Q: How does a small helical protein grip a surface that is part acidic, part greasy? The target is a pyridoxamine 5'-phosphate oxidase N-terminal domain-containing protein from Actinomycetota, and the binder is a 71-residue minibinder.

Target: MTSAEVLRRVADAPIARLATVRDTGAPHIVPVVFAYAAAGVDESADPAIVTAVDHKPKRTHDLARLRAIAHEPRVSVLVDHYDEDWDRLWWIRVDGHARIVDGEAAETARDLLCDKYSQYDDARPEGPAVAVTALTWRWWSADDSLG

Starting binder: SKEENEYRLEQIFPLRVDNEIVQEKIEADLQILKDSSSEKERKHARERLARLFRRKARYNKAIEAHAAAIQ

The two are predicted to dock like this:
Amino acid sequence: MTSAEVLRRVADAPIARLATVRDTGAPHIVPVVFAYAAAGVDESADPAIVTAVDHKPKRTHDLARLRAIAHEPRVSVLVDHYDEDWDRLWWIRVDGHARIVDGEAAETARDLLCDKYSQYDDARPEGPAVAVTALTWRWWSADDSLG
Amino acid sequence: SKEENEYRLEQIFPLRVDNEIVQEKIEADLQILKDSSSEKERKHARERLARLFRRKARYNKAIEAHAAAIQ
Repeated sequence: MTSAEVLRRVADAPIARLATVRDTGAPHIVPVVFAYAAAGVDESADPAIVTAVDHKPKRTHDLARLRAIAHEPRVSVLVDHYDEDWDRLWWIRVDGHARIVDGEAAETARDLLCDKYSQYDDARPEGPAVAVTALTWRWWSADDSLG
Repeated sequence: SKEENEYRLEQIFPLRVDNEIVQEKIEADLQILKDSSSEKERKHARERLARLFRRKARYNKAIEAHAAAIQ
């Protein structure tokens, strides 16, 4: 069972690294803003990690990410913490299946992102929304704070 | 199956954790409504509060969905 501390660190983390597999088979990793959707984005209530493609003008990098997901839906989401005190290092990785969502699921994902990032207060994300489901959690902490 | 039941029970715990986080955000936004002289800040706080209350309502539905899947 995923601990409360793991869940809270993911909820609080300001950025994650999203790893995808390109249609060439090559790895692709980019920083993303994201939110943890404990109640999911649809009626199944299966939990999700959500992210959105920010801002319309930067389409080239965004299209590559969406193309990779369409080709290979298996993805990984990494959050981590570097500290000069290495006893305080940790990381959390969540593996899952990504899909592009629309309709109410996309609006739920956007709401969750707006809940987490006040930067969206006047600029609600309008790009395609991605939901990662079928989550498998792995973590490590140097001081065992994550268990 | 036993594995499916364990999965469903395991999903209820994260909902409880997330509910605590949502409550912290609600309290922060209520404090803004009390203290801020900026109508813009108060407007944003009211909008966030509306979303946060909808999010709590979705937790009840999610708990029901996982509970209904347990046999």

A: It must repay the cost of pulling water off charged groups while covering the nonpolar patches. Initially, the binder's first helix lies against the target's Ala4, Leu7, Arg8 and Ala38, and its second offers basic side chains to the target's Asp111, Asp115, Asp121 and Asp122. All structures and binding outcomes here are computed, not measured. Each mutant is compared with the reference, the best binder so far.

Q: Do glutamine in place of the binder's Glu20, glycine in place of Arg48 and serine in place of Arg51 leave affinity intact?

A: No, predicted affinity drops sharply. In the reference, Arg48 and Arg51 on the second helix form salt bridges with the target's Asp121 and Asp115, while Glu20 grazes its Arg8. The mutant has no reliable docking position. Lost charge pairing is a plausible cause, but the three substitutions cannot be separated.

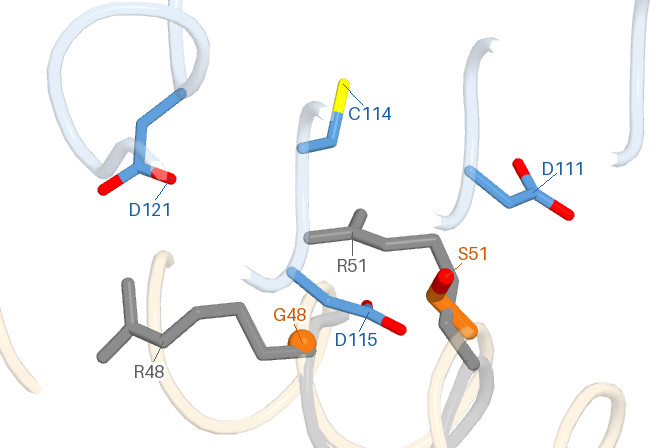
Ser51 and Gly48, overlaid on the reference pose near target Asp111, Cys114, Asp115 and Asp121, with old side chains gray, new ones orange and target residues blue. The close-ups each come from a single predicted structure, whose polar contacts are dashed; the text counts only contacts that most of the models share.

Q: Would you expect asparagine in place of Arg48, alone, to destabilise the complex?

A: Yes, it is likely greatly destabilised. The model no longer places the binder with confidence. Asparagine is short and neutral, so it presumably cannot replace the salt bridge to the target's Asp121.

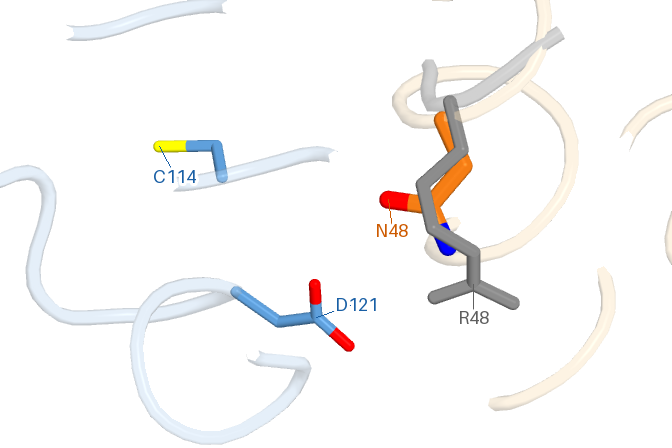
Asparagine in place of Arg48, overlaid on the reference pose near target Cys114 and Asp121.

Q: Is the binder worse than the reference with tyrosine in place of Lys25?

A: Yes, it is predicted to bind far worse. This first-helix lysine only brushes the target's Asp115 and Lys116, yet no dependable pose remains. A ring may crowd the site, but such light contacts leave the size of the loss unexplained.

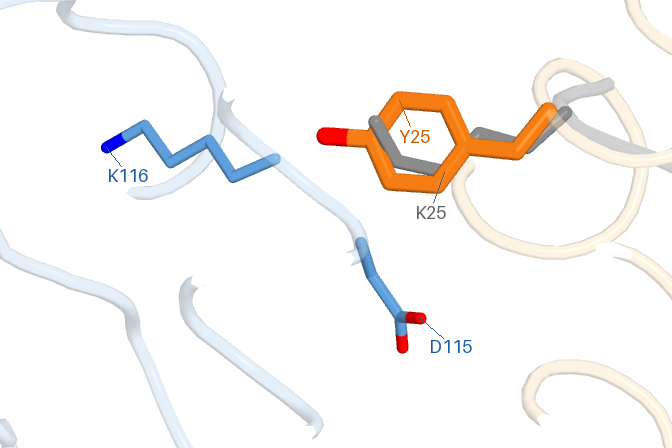
Tyrosine in place of Lys25, beside target Asp115 and Lys116.

Q: How do serine in place of Leu52, methionine in place of Arg54 and leucine in place of Arg58 alter recognition?

A: Predicted recognition is essentially unchanged. Along the second helix, Ser52 largely lets go of the target's Asp115, Met54 rests against its Asp111 without the former salt bridge, and Leu58 meets its Thr108. The binder's Lys25 gains a salt bridge to target Asp115, while Lys40 and His44 lose their bonds to target Asp122. Gains and losses may cancel.

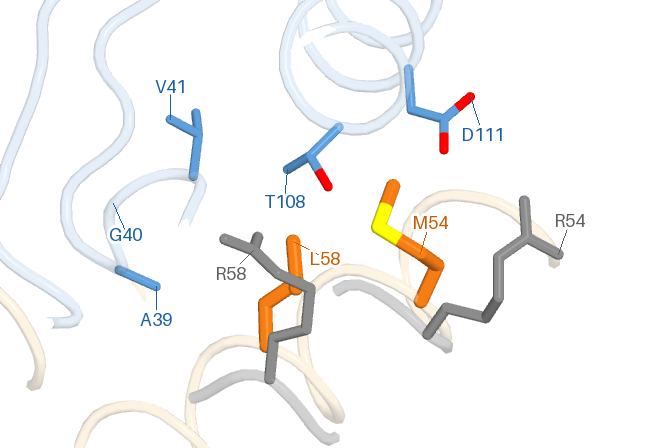
Leu58 and Met54 in place of arginines, near target Ala39, Gly40, Val41, Thr108 and Asp111.

Q: How would serine in place of Arg48 change the interaction?

A: It would weaken it greatly, the prediction says, leaving no credible pose. Like asparagine, serine lacks arginine's reach and charge, which suggests that pairing with the target's Asp121 anchors this helix.

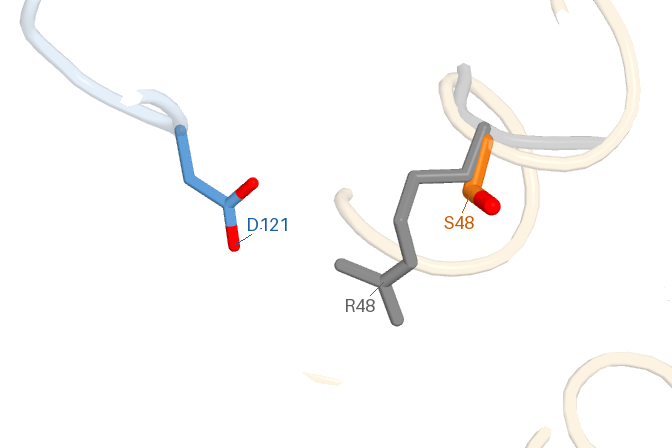
Serine in place of Arg48, near target Asp121.

Q: Is arginine in place of Lys56 tolerated without loss of affinity?

A: Yes, and predicted affinity even improves. Neither residue holds a steady target contact from this second-helix position. The binder's Asp18 gains a hydrogen bond to the backbone of target Ala38, while Gln11, Pro14 and Ala62 lose packing, so the benefit is probably indirect. This mutant becomes the reference.

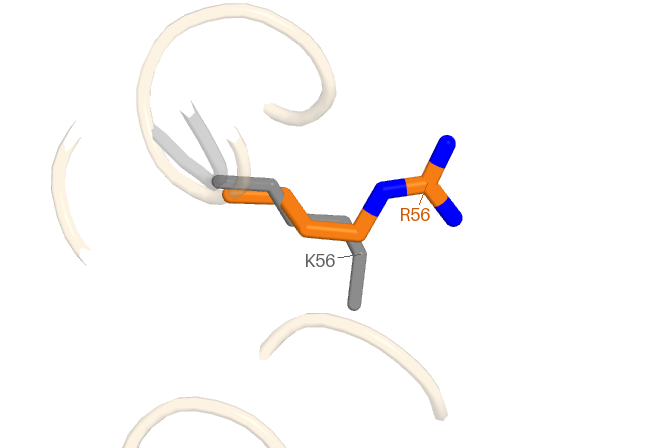
Arginine in place of Lys56, with no target residue close enough to draw.

Q: Do valine in place of Phe13, threonine in place of Leu15 and isoleucine in place of Val17 leave affinity intact?

A: No, computed affinity falls steeply, and the docking becomes uncertain. The original trio covers the target's Ser3, Ala4, Leu7, Ala38 and Ala39. Shrinking two side chains may strip away nonpolar cover, and beta-branched residues suit helices poorly, though no single substitution can be blamed.

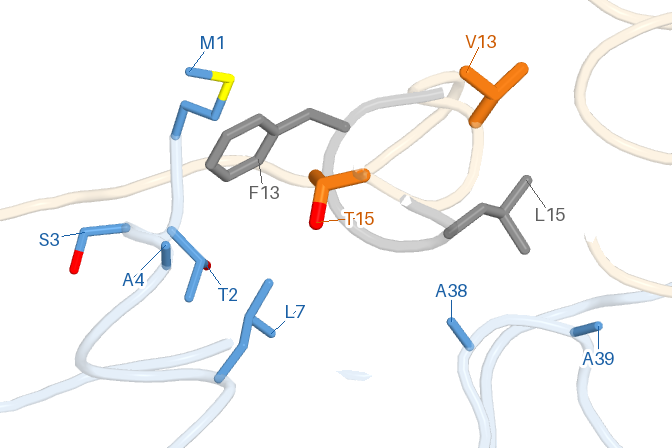
Val13 and Thr15 in place of phenylalanine and leucine, overlaid on the reference pose near target Ser3, Ala4, Leu7, Ala38 and Ala39.

Q: Would you expect valine in place of Arg58 to destabilise the complex?

A: No, stability likely stays the same. In this reference, Arg58 hydrogen-bonds to the backbone of the target's Ala39 and Gly40. Valine merely skims that alanine, so those bonds appear dispensable.

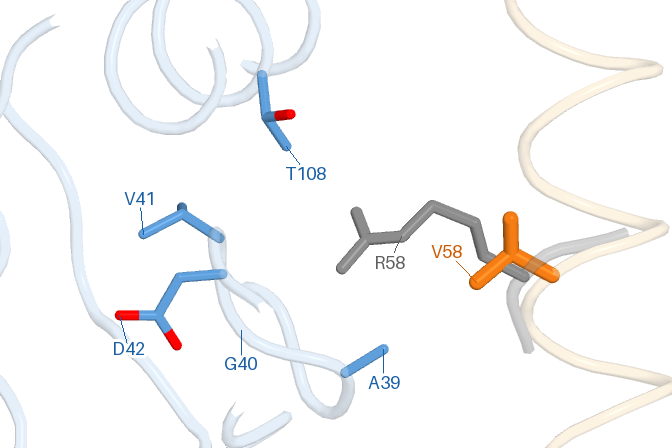
Valine in place of Arg58, near target Ala39, Gly40, Val41 and Thr108.

Q: Is the binder worse than the reference with tyrosine in place of Lys40?

A: Yes, it is expected to bind worse. On the second helix, a salt bridge to the target's Asp122 becomes a hydrogen bond, and the binder's Asp18 loses its bond to target Ala38. The rigid ring may fit awkwardly here.

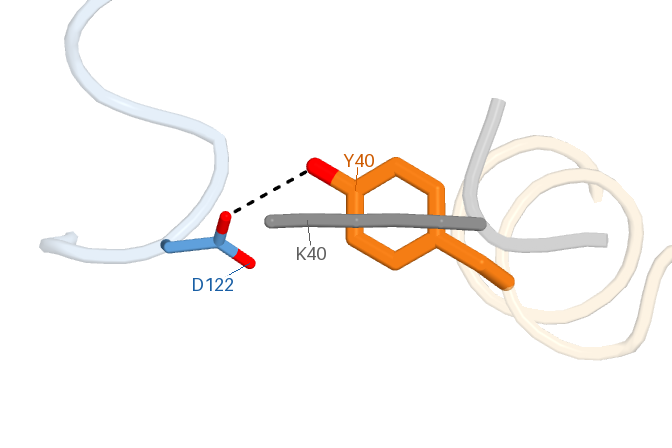
Tyrosine in place of Lys40, beside target Asp122.

Q: How does tyrosine in place of Asp18 alter recognition?

A: Modelled recognition stays about level. Tyrosine keeps the packing against the target's Tyr36 and Ala38 and loses the hydrogen bond to that alanine's backbone. It also reaches the target's Leu7 and Ala11, packing against them and bonding to their backbone, which may compensate.

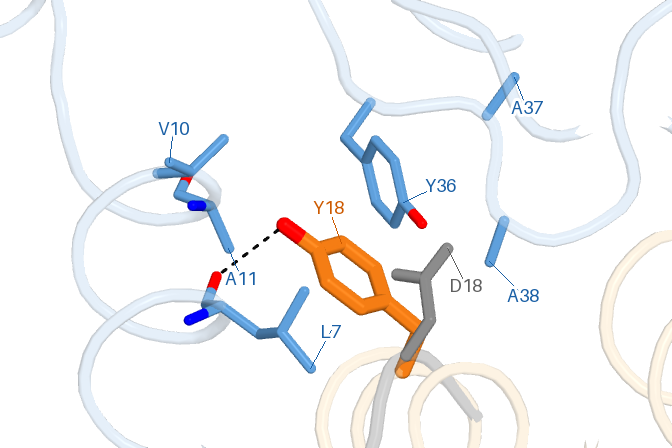
Tyrosine in place of Asp18, among target Leu7, Ala11, Tyr36 and Ala38.

Q: How would asparagine in place of Asp18 change the interaction?

A: It is predicted to weaken it greatly. Asparagine still lies against the target's Tyr36 and Ala38, but loses the backbone hydrogen bond without tyrosine's added contacts. Changes elsewhere match the tyrosine mutant's, so that missing compensation may matter.

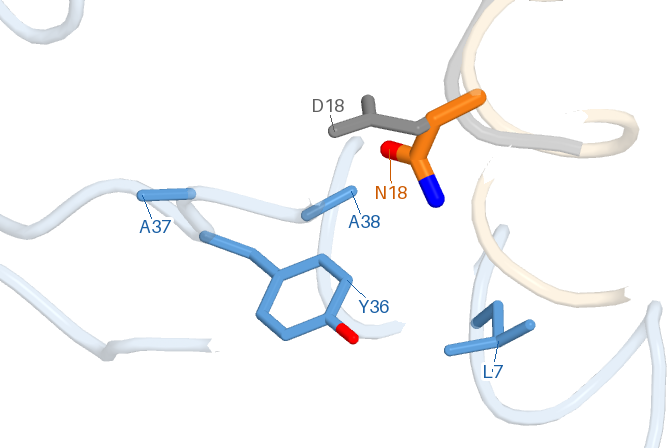
Asparagine in place of Asp18, near target Leu7, Tyr36, Ala37 and Ala38.

Q: Are threonine in place of Glu24, methionine in place of Leu52 and lysine in place of Tyr59 tolerated without loss of affinity?

A: No, much of the predicted affinity is lost, and no trustworthy pose emerges. In the reference, Glu24 pairs with the target's Arg8, Leu52 leans on its Asp115, and Tyr59 covers its Ala39. Losing the charge pair could be costly, but it is not tested alone.

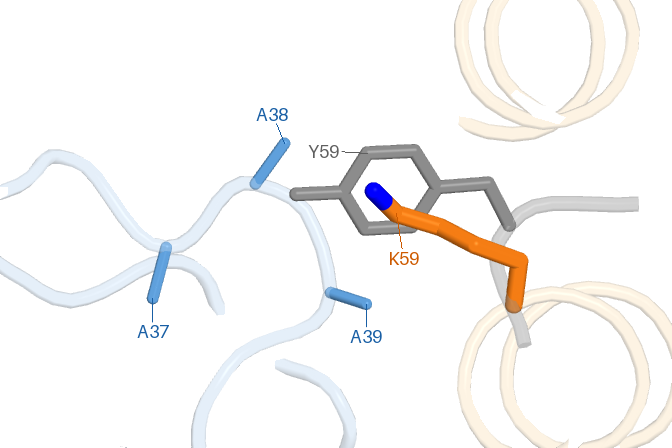
Lysine in place of Tyr59, near target Ala37, Ala38 and Ala39.

Q: Does tyrosine in place of Arg58 leave affinity intact?

A: No, predicted affinity plunges, and the binder's placement is unresolved. Since valine also gives up the bonds to the target's Ala39 and Gly40, bulk beside that loop is a likelier problem.

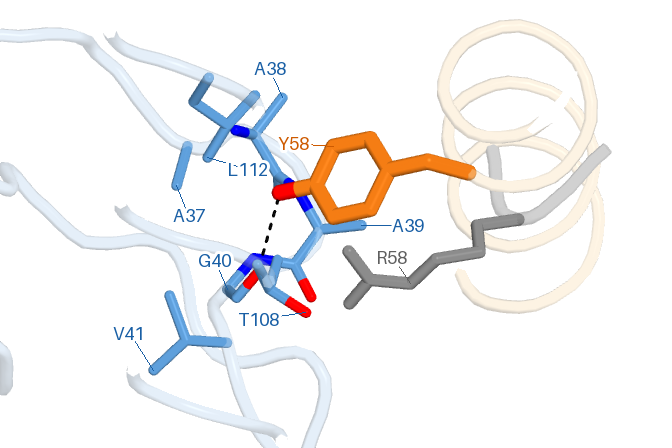
Tyrosine in place of Arg58, near target Ala39, Gly40, Thr108 and Leu112.

Q: Would you expect leucine in place of Arg58, alone, to destabilise the complex?

A: Yes, it is likely strongly destabilised. Leucine finds no lasting target contact, and the binder's Asp18 loses its bond to target Ala38. Yet valine is tolerated, as is leucine within the earlier triple mutant. Context seems to matter, and the contacts offer no full explanation.

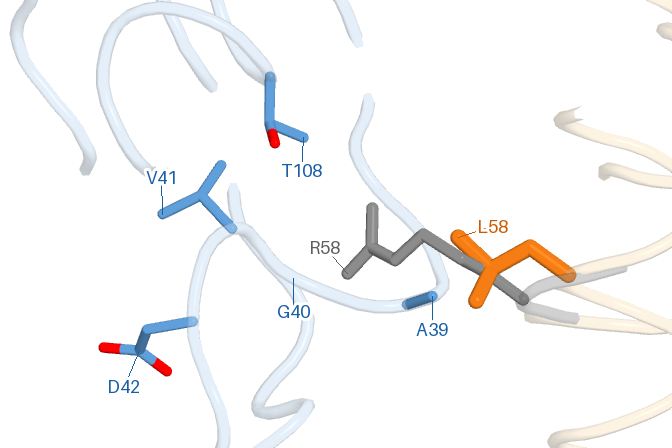
Leucine in place of Arg58, near target Ala39, Gly40, Val41 and Thr108.

Q: Is the binder worse than the reference with methionine in place of Lys40?

A: No, it is predicted to bind about the same. The salt bridge to the target's Asp122 disappears and the pose shifts. The binder's Tyr7 and Arg8 engage target Asp46 and its Gln11 meets target Pro47, while Phe13 and Val17 leave target Ala4. This rearrangement may offset the lost charge pair.

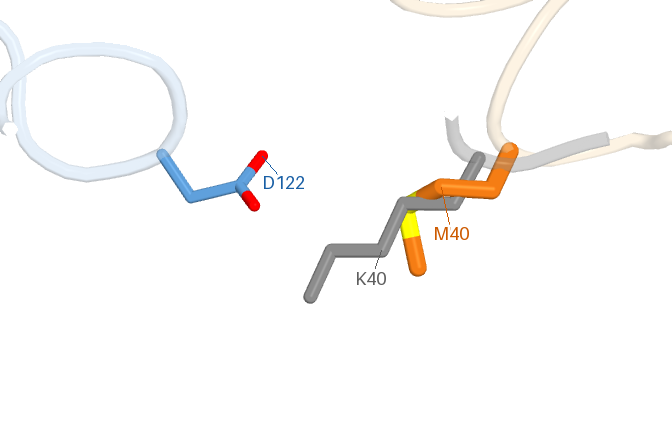
Methionine in place of Lys40, near target Asp122.

Q: How does threonine in place of Arg55 alter recognition?

A: Recognition worsens in the prediction. Arginine lies against the target's Leu112 and pairs with its Asp115, whereas threonine scarcely reaches the aspartate. The pose shifts much as with Met40, but that apparently cannot make up for losing both packing and charge.

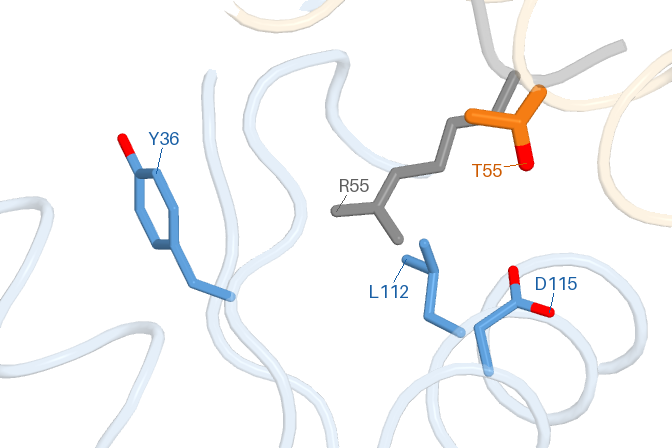
Threonine in place of Arg55, near target Tyr36, Leu112 and Asp115.

Q: How would glutamate in place of Arg58 change the interaction?

A: It would be expected to weaken it. The bonds to the target's Ala39 and Gly40 go, with no stable contact replacing them. Valine manages without those bonds, so negative charge near an acidic surface may be the added cost.

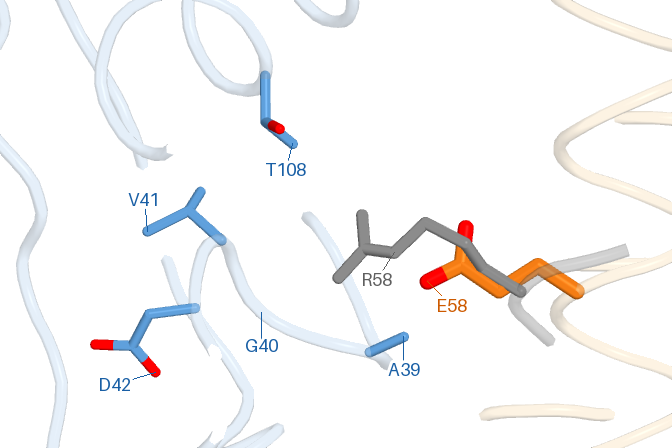
Glutamate in place of Arg58, near target Ala39, Gly40, Asp42 and Thr108.

Q: Is methionine in place of Pro14 tolerated without loss of affinity?

A: Yes, and computed affinity even rises. Proline hardly reaches the target's Leu7, Tyr36 and Ala38, while methionine settles against that leucine. The binder's Tyr59 also gains a hydrogen bond to the backbone of target Ala38. Better nonpolar contact and a more regular first helix could both help. This is the new reference, retaining Arg56.

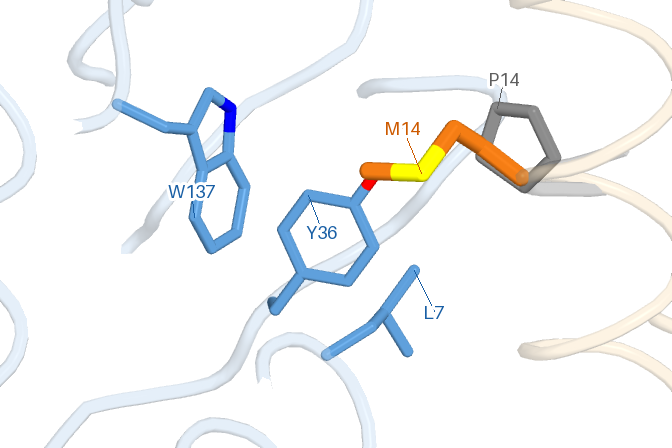
Methionine in place of Pro14, near target Leu7, Tyr36 and Trp137.

Q: Do aspartate in place of Glu10, asparagine in place of Asp29 and asparagine in place of Tyr59 leave affinity intact?

A: No, predicted affinity actually increases. Positions 10 and 29 have no steady target contact before or after, and Asn59 gives up tyrosine's hold on the target's Ala38 and Ala39. The binder's Arg54 gains a salt bridge to target Asp111 and Arg58 packs against target Thr108, although Asp18 and Arg55 lose backbone bonds to the target. The second helix may sit better, but no substitution earns individual credit. All three are kept.

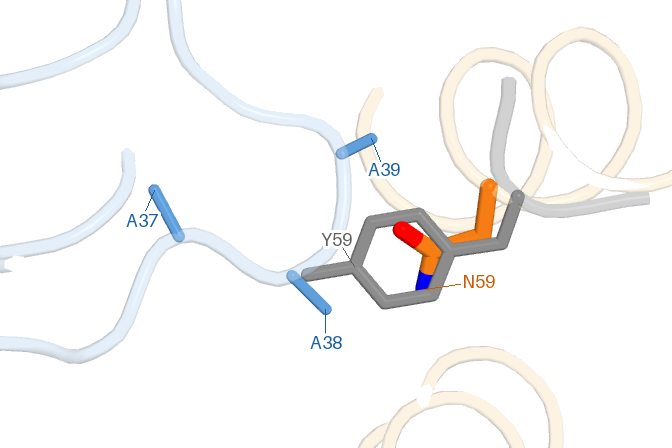
Asparagine in place of Tyr59, near target Ala37, Ala38 and Ala39.

Q: Which design is best overall?

A: That mutant, which carries Asp10, Met14, Asn29, Arg56 and Asn59. It has a confidently modelled interface and is predicted to bind far better than the start.

Final binder: SKEENEYRLDQIFMLRVDNEIVQEKIEANLQILKDSSSEKERKHARERLARLFRRRARNNKAIEAHAAAIQ

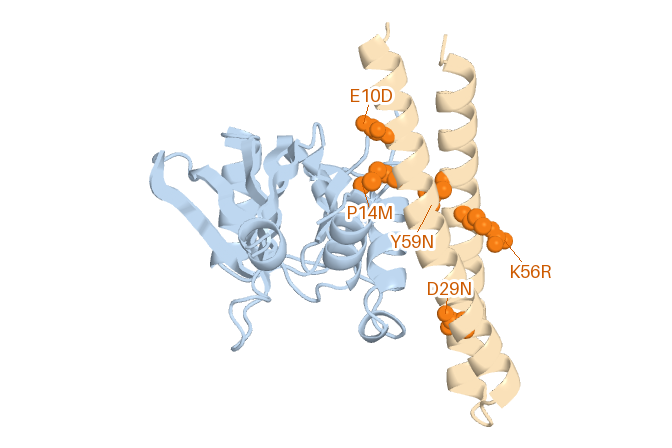
The final complex, with the target pale blue, the binder pale orange and side chains that differ from the start as orange spheres.

Q: What does this target want from a binder?

A: The predictions favor long, positive side chains facing its aspartates. The clearest cases are the binder's Arg48 at target Asp121 and Arg55 at target Asp115, alongside Arg51 and Arg54, which pair with target Asp115 and Asp111. On the first helix, they favor methionine at 14 against target Leu7. The best design also keeps nonpolar Phe13, Leu15 and Val17 over the target's leucine and alanines, and Glu20 and Glu24 against its Arg8, though these are only tested in groups.

The predictions argue against short polar residues at binder positions 48 and 55, tyrosine at 25, 40 or 58, asparagine at 18, and glutamate or a lone leucine substitution at 58. Even positions with little direct contact deserve care, since they can change the computed outcome.